Substitutions in a minibinder against an Eggerthellaceae ribonuclease P protein

The target is the ribonuclease P protein component from Eggerthellaceae.

Target sequence: MRNTIKSSTEISSIFTHGKRYNTSGMTLIVLDAQHGPSGRVAFIAGKKNGNAVWRNAAKRRMRALCADFGGSISGLDIVFLAKRRILQLPYQKLQNEGMKIMRSLRKEEAQRNEQEA

Starting minibinder sequence: SQEEEDEQEMRELKQLRASLRIGYEAAMASGALSEEEQAEAKERYEDLMIIIDSRLEQLEARKRRRQ

Computed backbone of the complex, before any changes:
Amino acid sequence: MRNTIKSSTEISSIFTHGKRYNTSGMTLIVLDAQHGPSGRVAFIAGKKNGNAVWRNAAKRRMRALCADFGGSISGLDIVFLAKRRILQLPYQKLQNEGMKIMRSLRKEEAQRNEQEA
Amino acid sequence: SQEEEDEQEMRELKQLRASLRIGYEAAMASGALSEEEQAEAKERYEDLMIIIDSRLEQLEARKRRRQ
Repeated sequence: MRNTIKSSTEISSIFTHGKRYNTSGMTLIVLDAQHGPSGRVAFIAGKKNGNAVWRNAAKRRMRALCADFGGSISGLDIVFLAKRRILQLPYQKLQNEGMKIMRSLRKEEAQRNEQEA
Repeated sequence: SQEEEDEQEMRELKQLRASLRIGYEAAMASGALSEEEQAEAKERYEDLMIIIDSRLEQLEARKRRRQ
């Protein structure tokens, strides 16, 4: 399983180094890739926010949104964390909010890679 | 072995959870945080707890499948 956060060290790094981007239906937590240059994505829906049916649907929606954003970003690990409201909000609203964040991240990483070249 | 690595990871995650809770509670009780800082600290803490508990749930499910 290649895109799951797996260790206390990785989770501690999310706490220490992760930059949080809040949207109306989800939070994105972004940090430099921890395991090589390829970026990873993870989708998490907490038990405190809903039952198993809700959690599976929330993750499915975040996967669809992530695909709309163009998938992972090389050099970054990104955690998509569902808020309770994610299934109650219009998909297009979630799409627009998340796309703004992802475009900004891709631009920053492209500039960083140009400076290293 | 995988079982030993999983048990070690579960122990480390539980220790991390306990440590973060203690630090969070101390920060909130300190009187040093503004209302805005308290709300931010709460959001960070809650997000981390969800992430830790999600990983622990995965490890616990794997342990049950071995049984």

None of these binders has been made or tested; all structures and binding outcomes are computed predictions.

The first candidate is L13F/I51A, with the starting design as the baseline. Binder Leu13, in helix 1, rests against target Ser8, while Ile51, in helix 2, sits against target Ile11 and Ile44. This candidate is predicted to bind less well than the baseline. Phe13 spreads over target Ser7, Ser8 and Ile11, and Ala51 touches Phe15 in place of its former partners. Binder Leu16, Leu20 and Ile50 also lose their respective contacts with target Ile11, Phe15 and Gly46. Alanine probably underfills this hydrophobic patch, although the ring at 13 could share the blame. Neither substitution is kept.

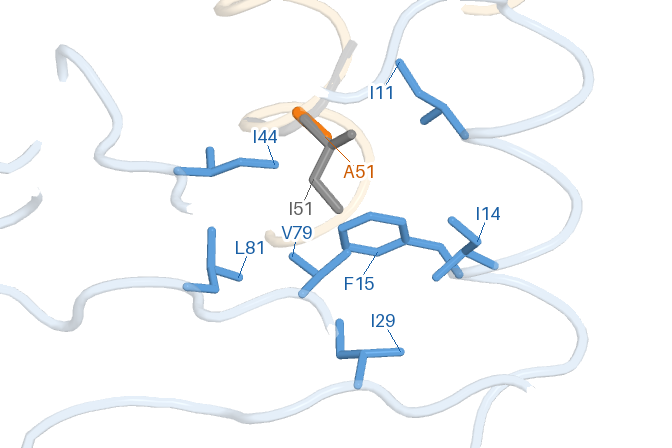
I51A near target Ile11, Phe15 and Ile44, with the old side chain in gray, the new one in orange and target residues in blue. Here and below, any dashes link polar atoms that lie close in one sampled model; a bond that most other predictions lack is treated as absent in the text.

Next is L48Y/I51A, both in helix 2. Binder Leu48 lies against target Phe15, and Ile51 again starts out against target Ile11 and Ile44. The binder bearing this pair underperforms the baseline in the prediction and is set aside. Tyr48 reaches target Ile11, Ser12 and Phe15 and hydrogen bonds to Ser12, while Ala51 shifts to Phe15. Meanwhile, binder Leu16 and Leu20 lose their hydrophobic contacts, and Arg44 loses its hydrogen bond to the target backbone. Both candidates so far share I51A, which makes it the natural suspect, but neither isolates it.

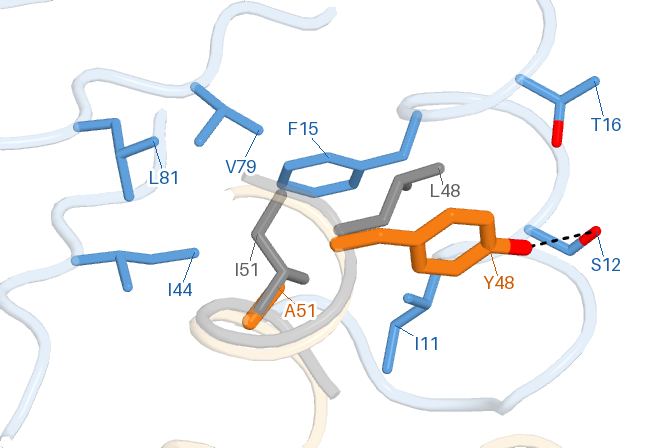
L48Y/I51A with target Ile11, Ser12, Phe15 and Ile44.

L16M/I52L changes a residue on each binder helix, both of which touch target Ile11. After these substitutions, the predicted affinity is about the same, and the baseline stays. Met16 extends across target Ser8, Ile11 and Ser12, whereas Leu52 only grazes Ile11. Binder Ile51 trades target Ile11 for Ile14, and binder Arg55 picks up Ile11. The patch seems to tolerate hydrophobic side chains of similar size, though a gain at one position could be hiding a loss at the other.

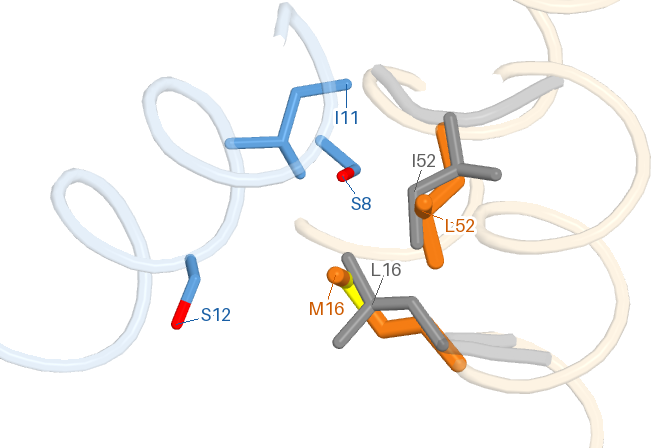
L16M/I52L beside target Ser8, Ile11 and Ser12.

R44K/D47I alters the part of helix 2 facing target Arg20. Binder Arg44 leans on that arginine and hydrogen bonds to the backbone of target Phe15. Binder Asp47 forms a salt bridge with Arg20 and touches target Leu81. The computed outcome against the baseline is a loss, so the pair is dropped. Ile47 retains Leu81 but cannot make the salt bridge. Lys44 touches Phe15 and Arg20 without the backbone hydrogen bond, and its positive charge lies close to that of Arg20. Removing the acid beside these like charges is a plausible cause, even though binder Glu40 now bridges to Arg20, but the two substitutions are not separated here.

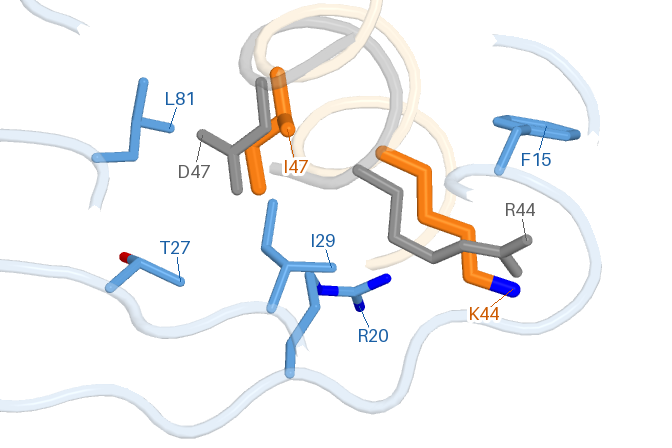
R44K/D47I with target Phe15, Arg20 and Leu81.

R44S changes only the binder arginine that contacts target Arg20 and the Phe15 backbone. The candidate carrying it is expected to bind more weakly than the baseline and is not kept. Ser44 makes little contact with Arg20, and the hydrogen bond is gone. This position probably needs a long side chain to span the gap to the target.

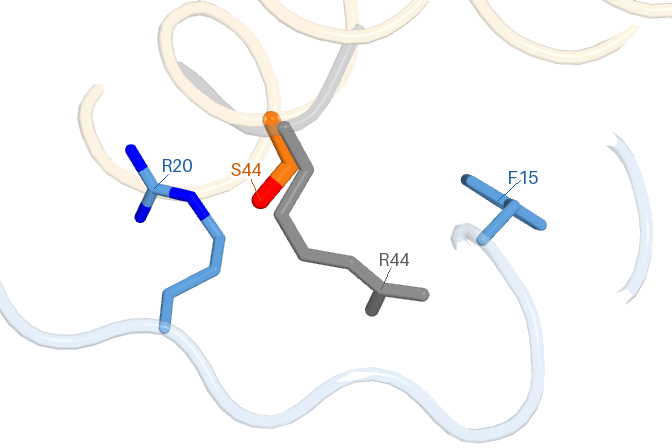
R44S opposite target Phe15 and Arg20.

L48W/R55E replaces the binder leucine on target Phe15 along with binder Arg55, which touches target Lys6 and hydrogen bonds to its backbone. The binder bearing both is predicted to fall far short of the baseline and is discarded. Trp48 covers target Ile11, Ile14 and Phe15, while Glu55 leaves Lys6 for Ile11. Binder Ile52 loses Ile11, and binder Glu9 gains a hydrogen bond to the backbone of target Ser8. The bulky ring may crowd the patch, or losing the arginine may be costly; either could outweigh the added contacts.

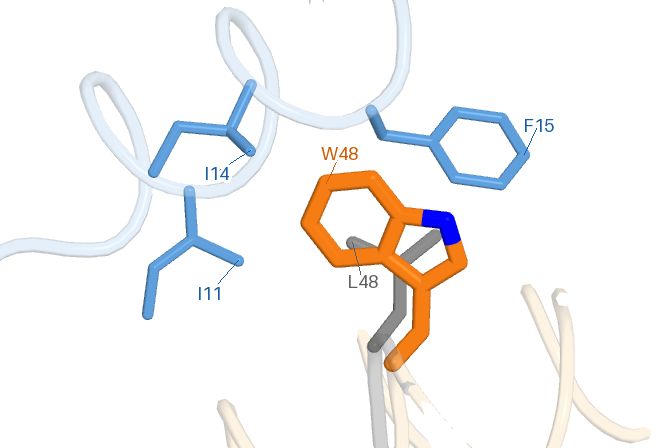
L48W with target Ile11, Ile14 and Phe15.

A39K/R44K/D53N puts lysine at the site facing target Phe15 and Arg20, along with substitutions at binder Ala39 and Asp53, neither of which has a consistent target contact. The predicted affinity is higher, so all three carry forward into a new baseline. Lys44 lies against Phe15 and Arg20, while Lys39 and Asn53 still have no stable partner on the target. The contacts do not explain the gain, and no single substitution can be credited. Lysine at 44 appears acceptable with Asp47 present, which points toward D47I as the earlier problem.

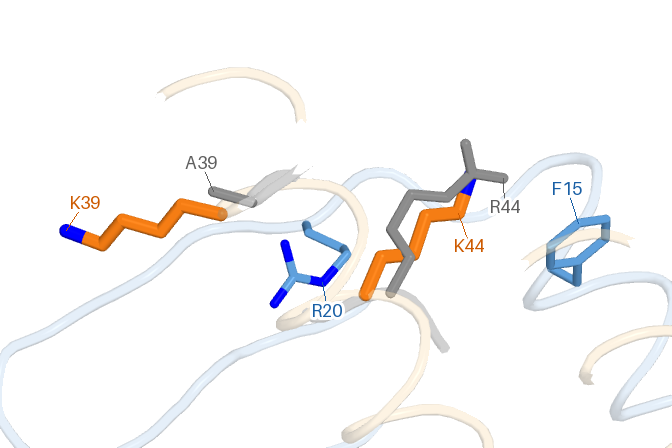
R44K and A39K, with target Phe15 and Arg20.

E46D/R55N comes next. In the new baseline, binder Glu46 forms a salt bridge with target Lys48, while binder Arg55 no longer has a persistent contact. The modelled outcome is a large loss, and the pair is rejected. The binder cannot be placed reliably on the target, so there are no new contacts to interpret. Aspartate may be too short to reach Lys48, or Arg55 may matter more than its contacts suggest.

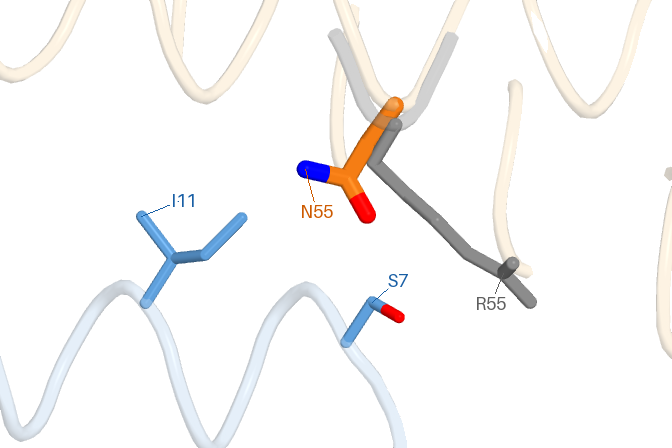
R55N overlaid on the baseline pose, near target Ser7 and Ile11.

E57K reverses the charge of binder Glu57, a helix 2 residue that rests against target Lys47 and also forms a salt bridge with it in the starting design. This candidate is expected to bind far more weakly than the baseline, and Glu57 stays. No dependable bound arrangement emerges. A likely reason is that the attraction to Lys47 is gone, perhaps with repulsion added.

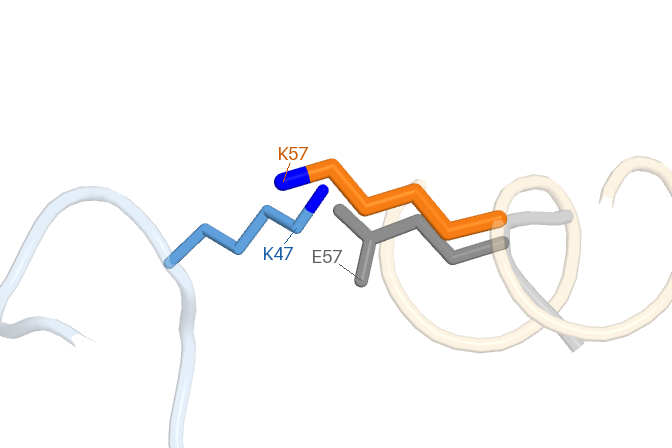
E57K overlaid on the baseline pose, beside target Lys47.

E12V/R55Y/E57Q involves both helices. Binder Glu12 hydrogen bonds to target Ser8, binder Arg55 lacks a regular partner, and Glu57 lies against target Lys47. In the prediction, this binder underperforms the baseline by a wide margin, and nothing is kept. Its position on the target is too uncertain to assign contacts. Valine cannot make the side-chain hydrogen bond, and glutamine keeps the shape of glutamate without its charge. Either could hurt, as could the ring at 55.

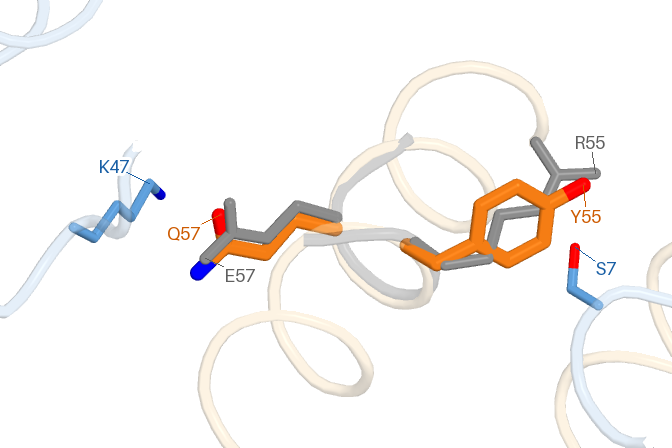
R55Y and E57Q overlaid on the baseline pose, with target Ser7 and Lys47.

E5K/E43Y replaces two peripheral acids. Binder Glu5 has no lasting target contact, and Glu43 just brushes target Arg20 and Asn22. After these substitutions, the computed affinity is lower, so the baseline stands. Lys5 finds no partner, Tyr43 only skims Arg20, and binder Glu40 gains a salt bridge with Arg20. These contacts do not account for the loss, though giving up negative charge near a basic surface might contribute.

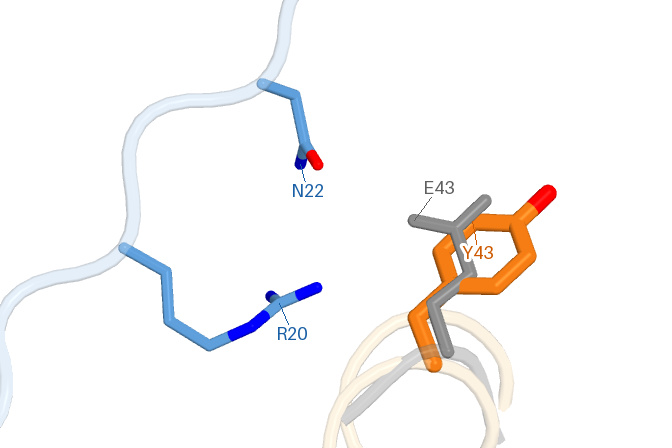
E43Y near target Arg20 and Asn22.

E57M puts a long, uncharged side chain in place of the binder glutamate on target Lys47. Relative to the baseline, the predicted result is a large loss, and the substitution is dropped. The model settles on no reliable complex. Since methionine would not repel lysine, this suggests that removing the acid is damaging in itself.

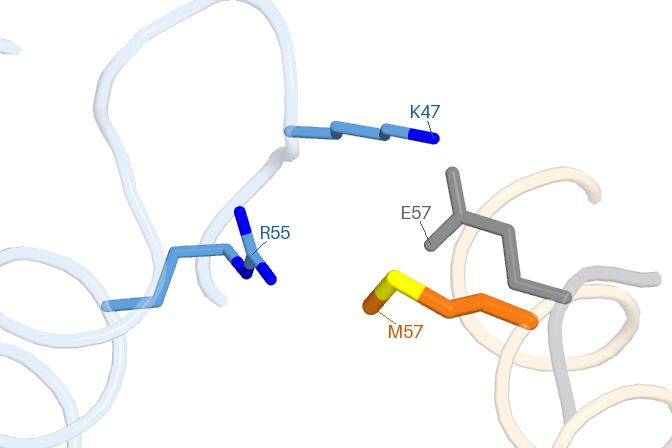
E57M overlaid on the baseline pose, with Lys47 and Arg55 of the target.

L20I/S54T introduces a beta-branched residue into each helix. Binder Leu20 touches target Phe15, while Ser54 hardly reaches target Ile44. The candidate carrying both is predicted to outperform the baseline and takes its place. Ile20 keeps Phe15, and Thr54 now sits against Ile44. Binder Leu16 also gains target Ser12, and binder Arg55 regains its hydrogen bond to the backbone of target Lys6. The extra methyl of threonine plausibly fills a small gap beside Ile44, although its effect is not separated from that of L20I.

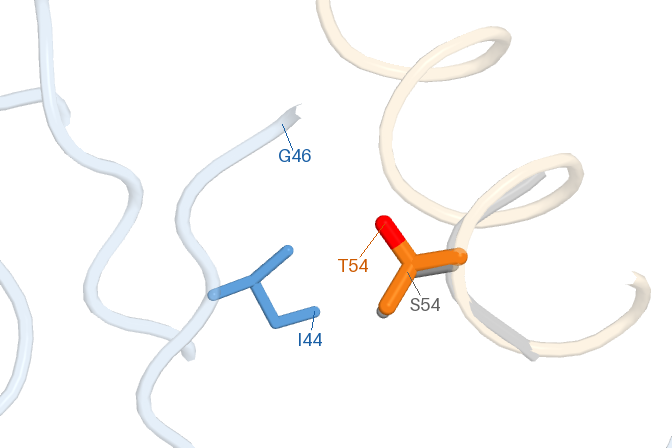
S54T near target Ile44 and Gly46.

E57Y places an aromatic ring where binder Glu57 still meets target Lys47. The binder bearing it does far worse than the baseline in the prediction and is not retained. There is no trustworthy placement from which to read contacts. With basic, aliphatic and aromatic replacements all faring alike, the missing negative charge is the simplest shared explanation.

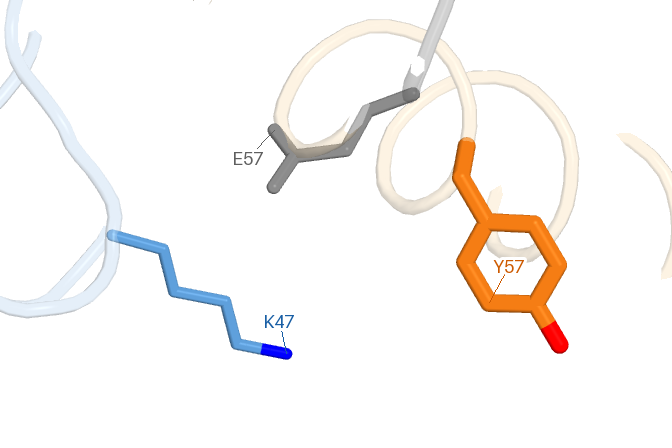
E57Y overlaid on the baseline pose, next to target Lys47.

L48M changes just the binder leucine that lies against target Phe15. After this substitution, the predicted affinity is higher, and Met48 joins the baseline. It keeps Phe15 and also reaches target Ile14, while binder Arg55 gains contact with target Ile11. A slender, flexible chain probably extends into this patch without disturbing its neighbors. Tyrosine and tryptophan may be too bulky for that, but each came with another substitution.

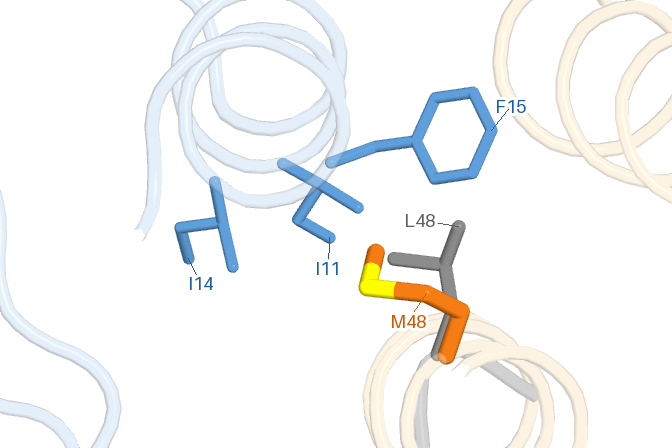
L48M with target Ile11, Ile14 and Phe15.

E5A/E12R/E43Q removes three binder acids. In this baseline, Glu5 has no regular partner, Glu12 forms a salt bridge with target Lys6 and a hydrogen bond with Ser8, and Glu43 hydrogen bonds to target Asn22. The computed outcome is a wash, so the baseline stays. Arg12 keeps the Ser8 bond but loses the salt bridge, Gln43 only brushes target Arg20 and Asn22, and Ala5 remains unengaged. Binder Glu9 gains a hydrogen bond to Ser8, which may compensate. Where an acid sits seems to matter more than overall charge.

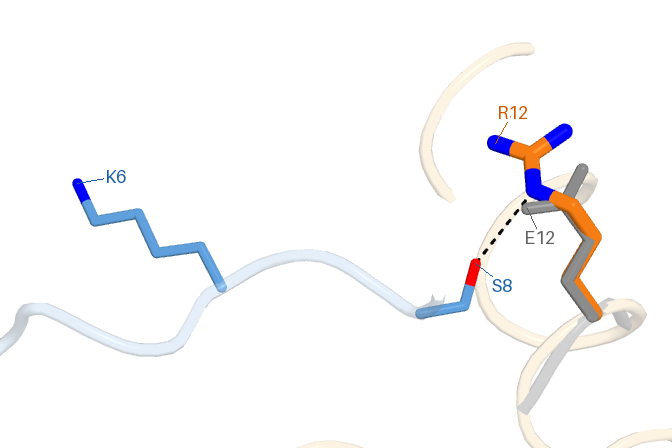
E12R beside target Lys6 and Ser8.

The best design overall carries L20I/A39K/R44K/L48M/D53N/S54T. It is predicted to bind far better than the starting design, and its interface is modelled with confidence.

Final minibinder sequence: SQEEEDEQEMRELKQLRASIRIGYEAAMASGALSEEEQKEAKEKYEDMMIIINTRLEQLEARKRRRQ

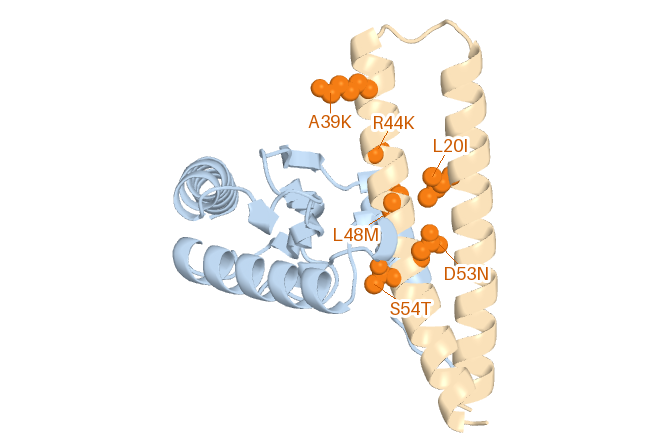
The whole final complex, with the target in pale blue, the binder in pale orange and side chains that differ from the start as orange spheres.

For this target, the predictions favor medium-sized hydrophobic side chains over Ile11, Ile14, Phe15 and Ile44. The binder supplies Leu16 and Ile20 from helix 1 and Met48, Ile51 and Ile52 from helix 2, with Thr54 also on target Ile44 and Ile50 on target Leu81 and Lys48. Methionine at 48 is the only substitution with an isolated predicted gain. Alanine at 51 and large rings at 48 look best avoided, although they appear only in combinations.

Around that patch, the predictions favor binder acids facing the target's basic residues: Glu57 at Lys47 most clearly, and probably Asp47 at Arg20 and Glu46 at Lys48. They also favor a long lysine or arginine at binder position 44 over a short serine. Polar side chains at 9, 12 and 43 meet target Ser7, Ser8 and Asn22, with some apparent freedom at 12 and 43. Binder Arg55, which ends up on target Ser7 and Ile11, is safest left alone, since every combination replacing it is predicted to bind far worse. Above all, the predictions argue against giving up the acid at 57.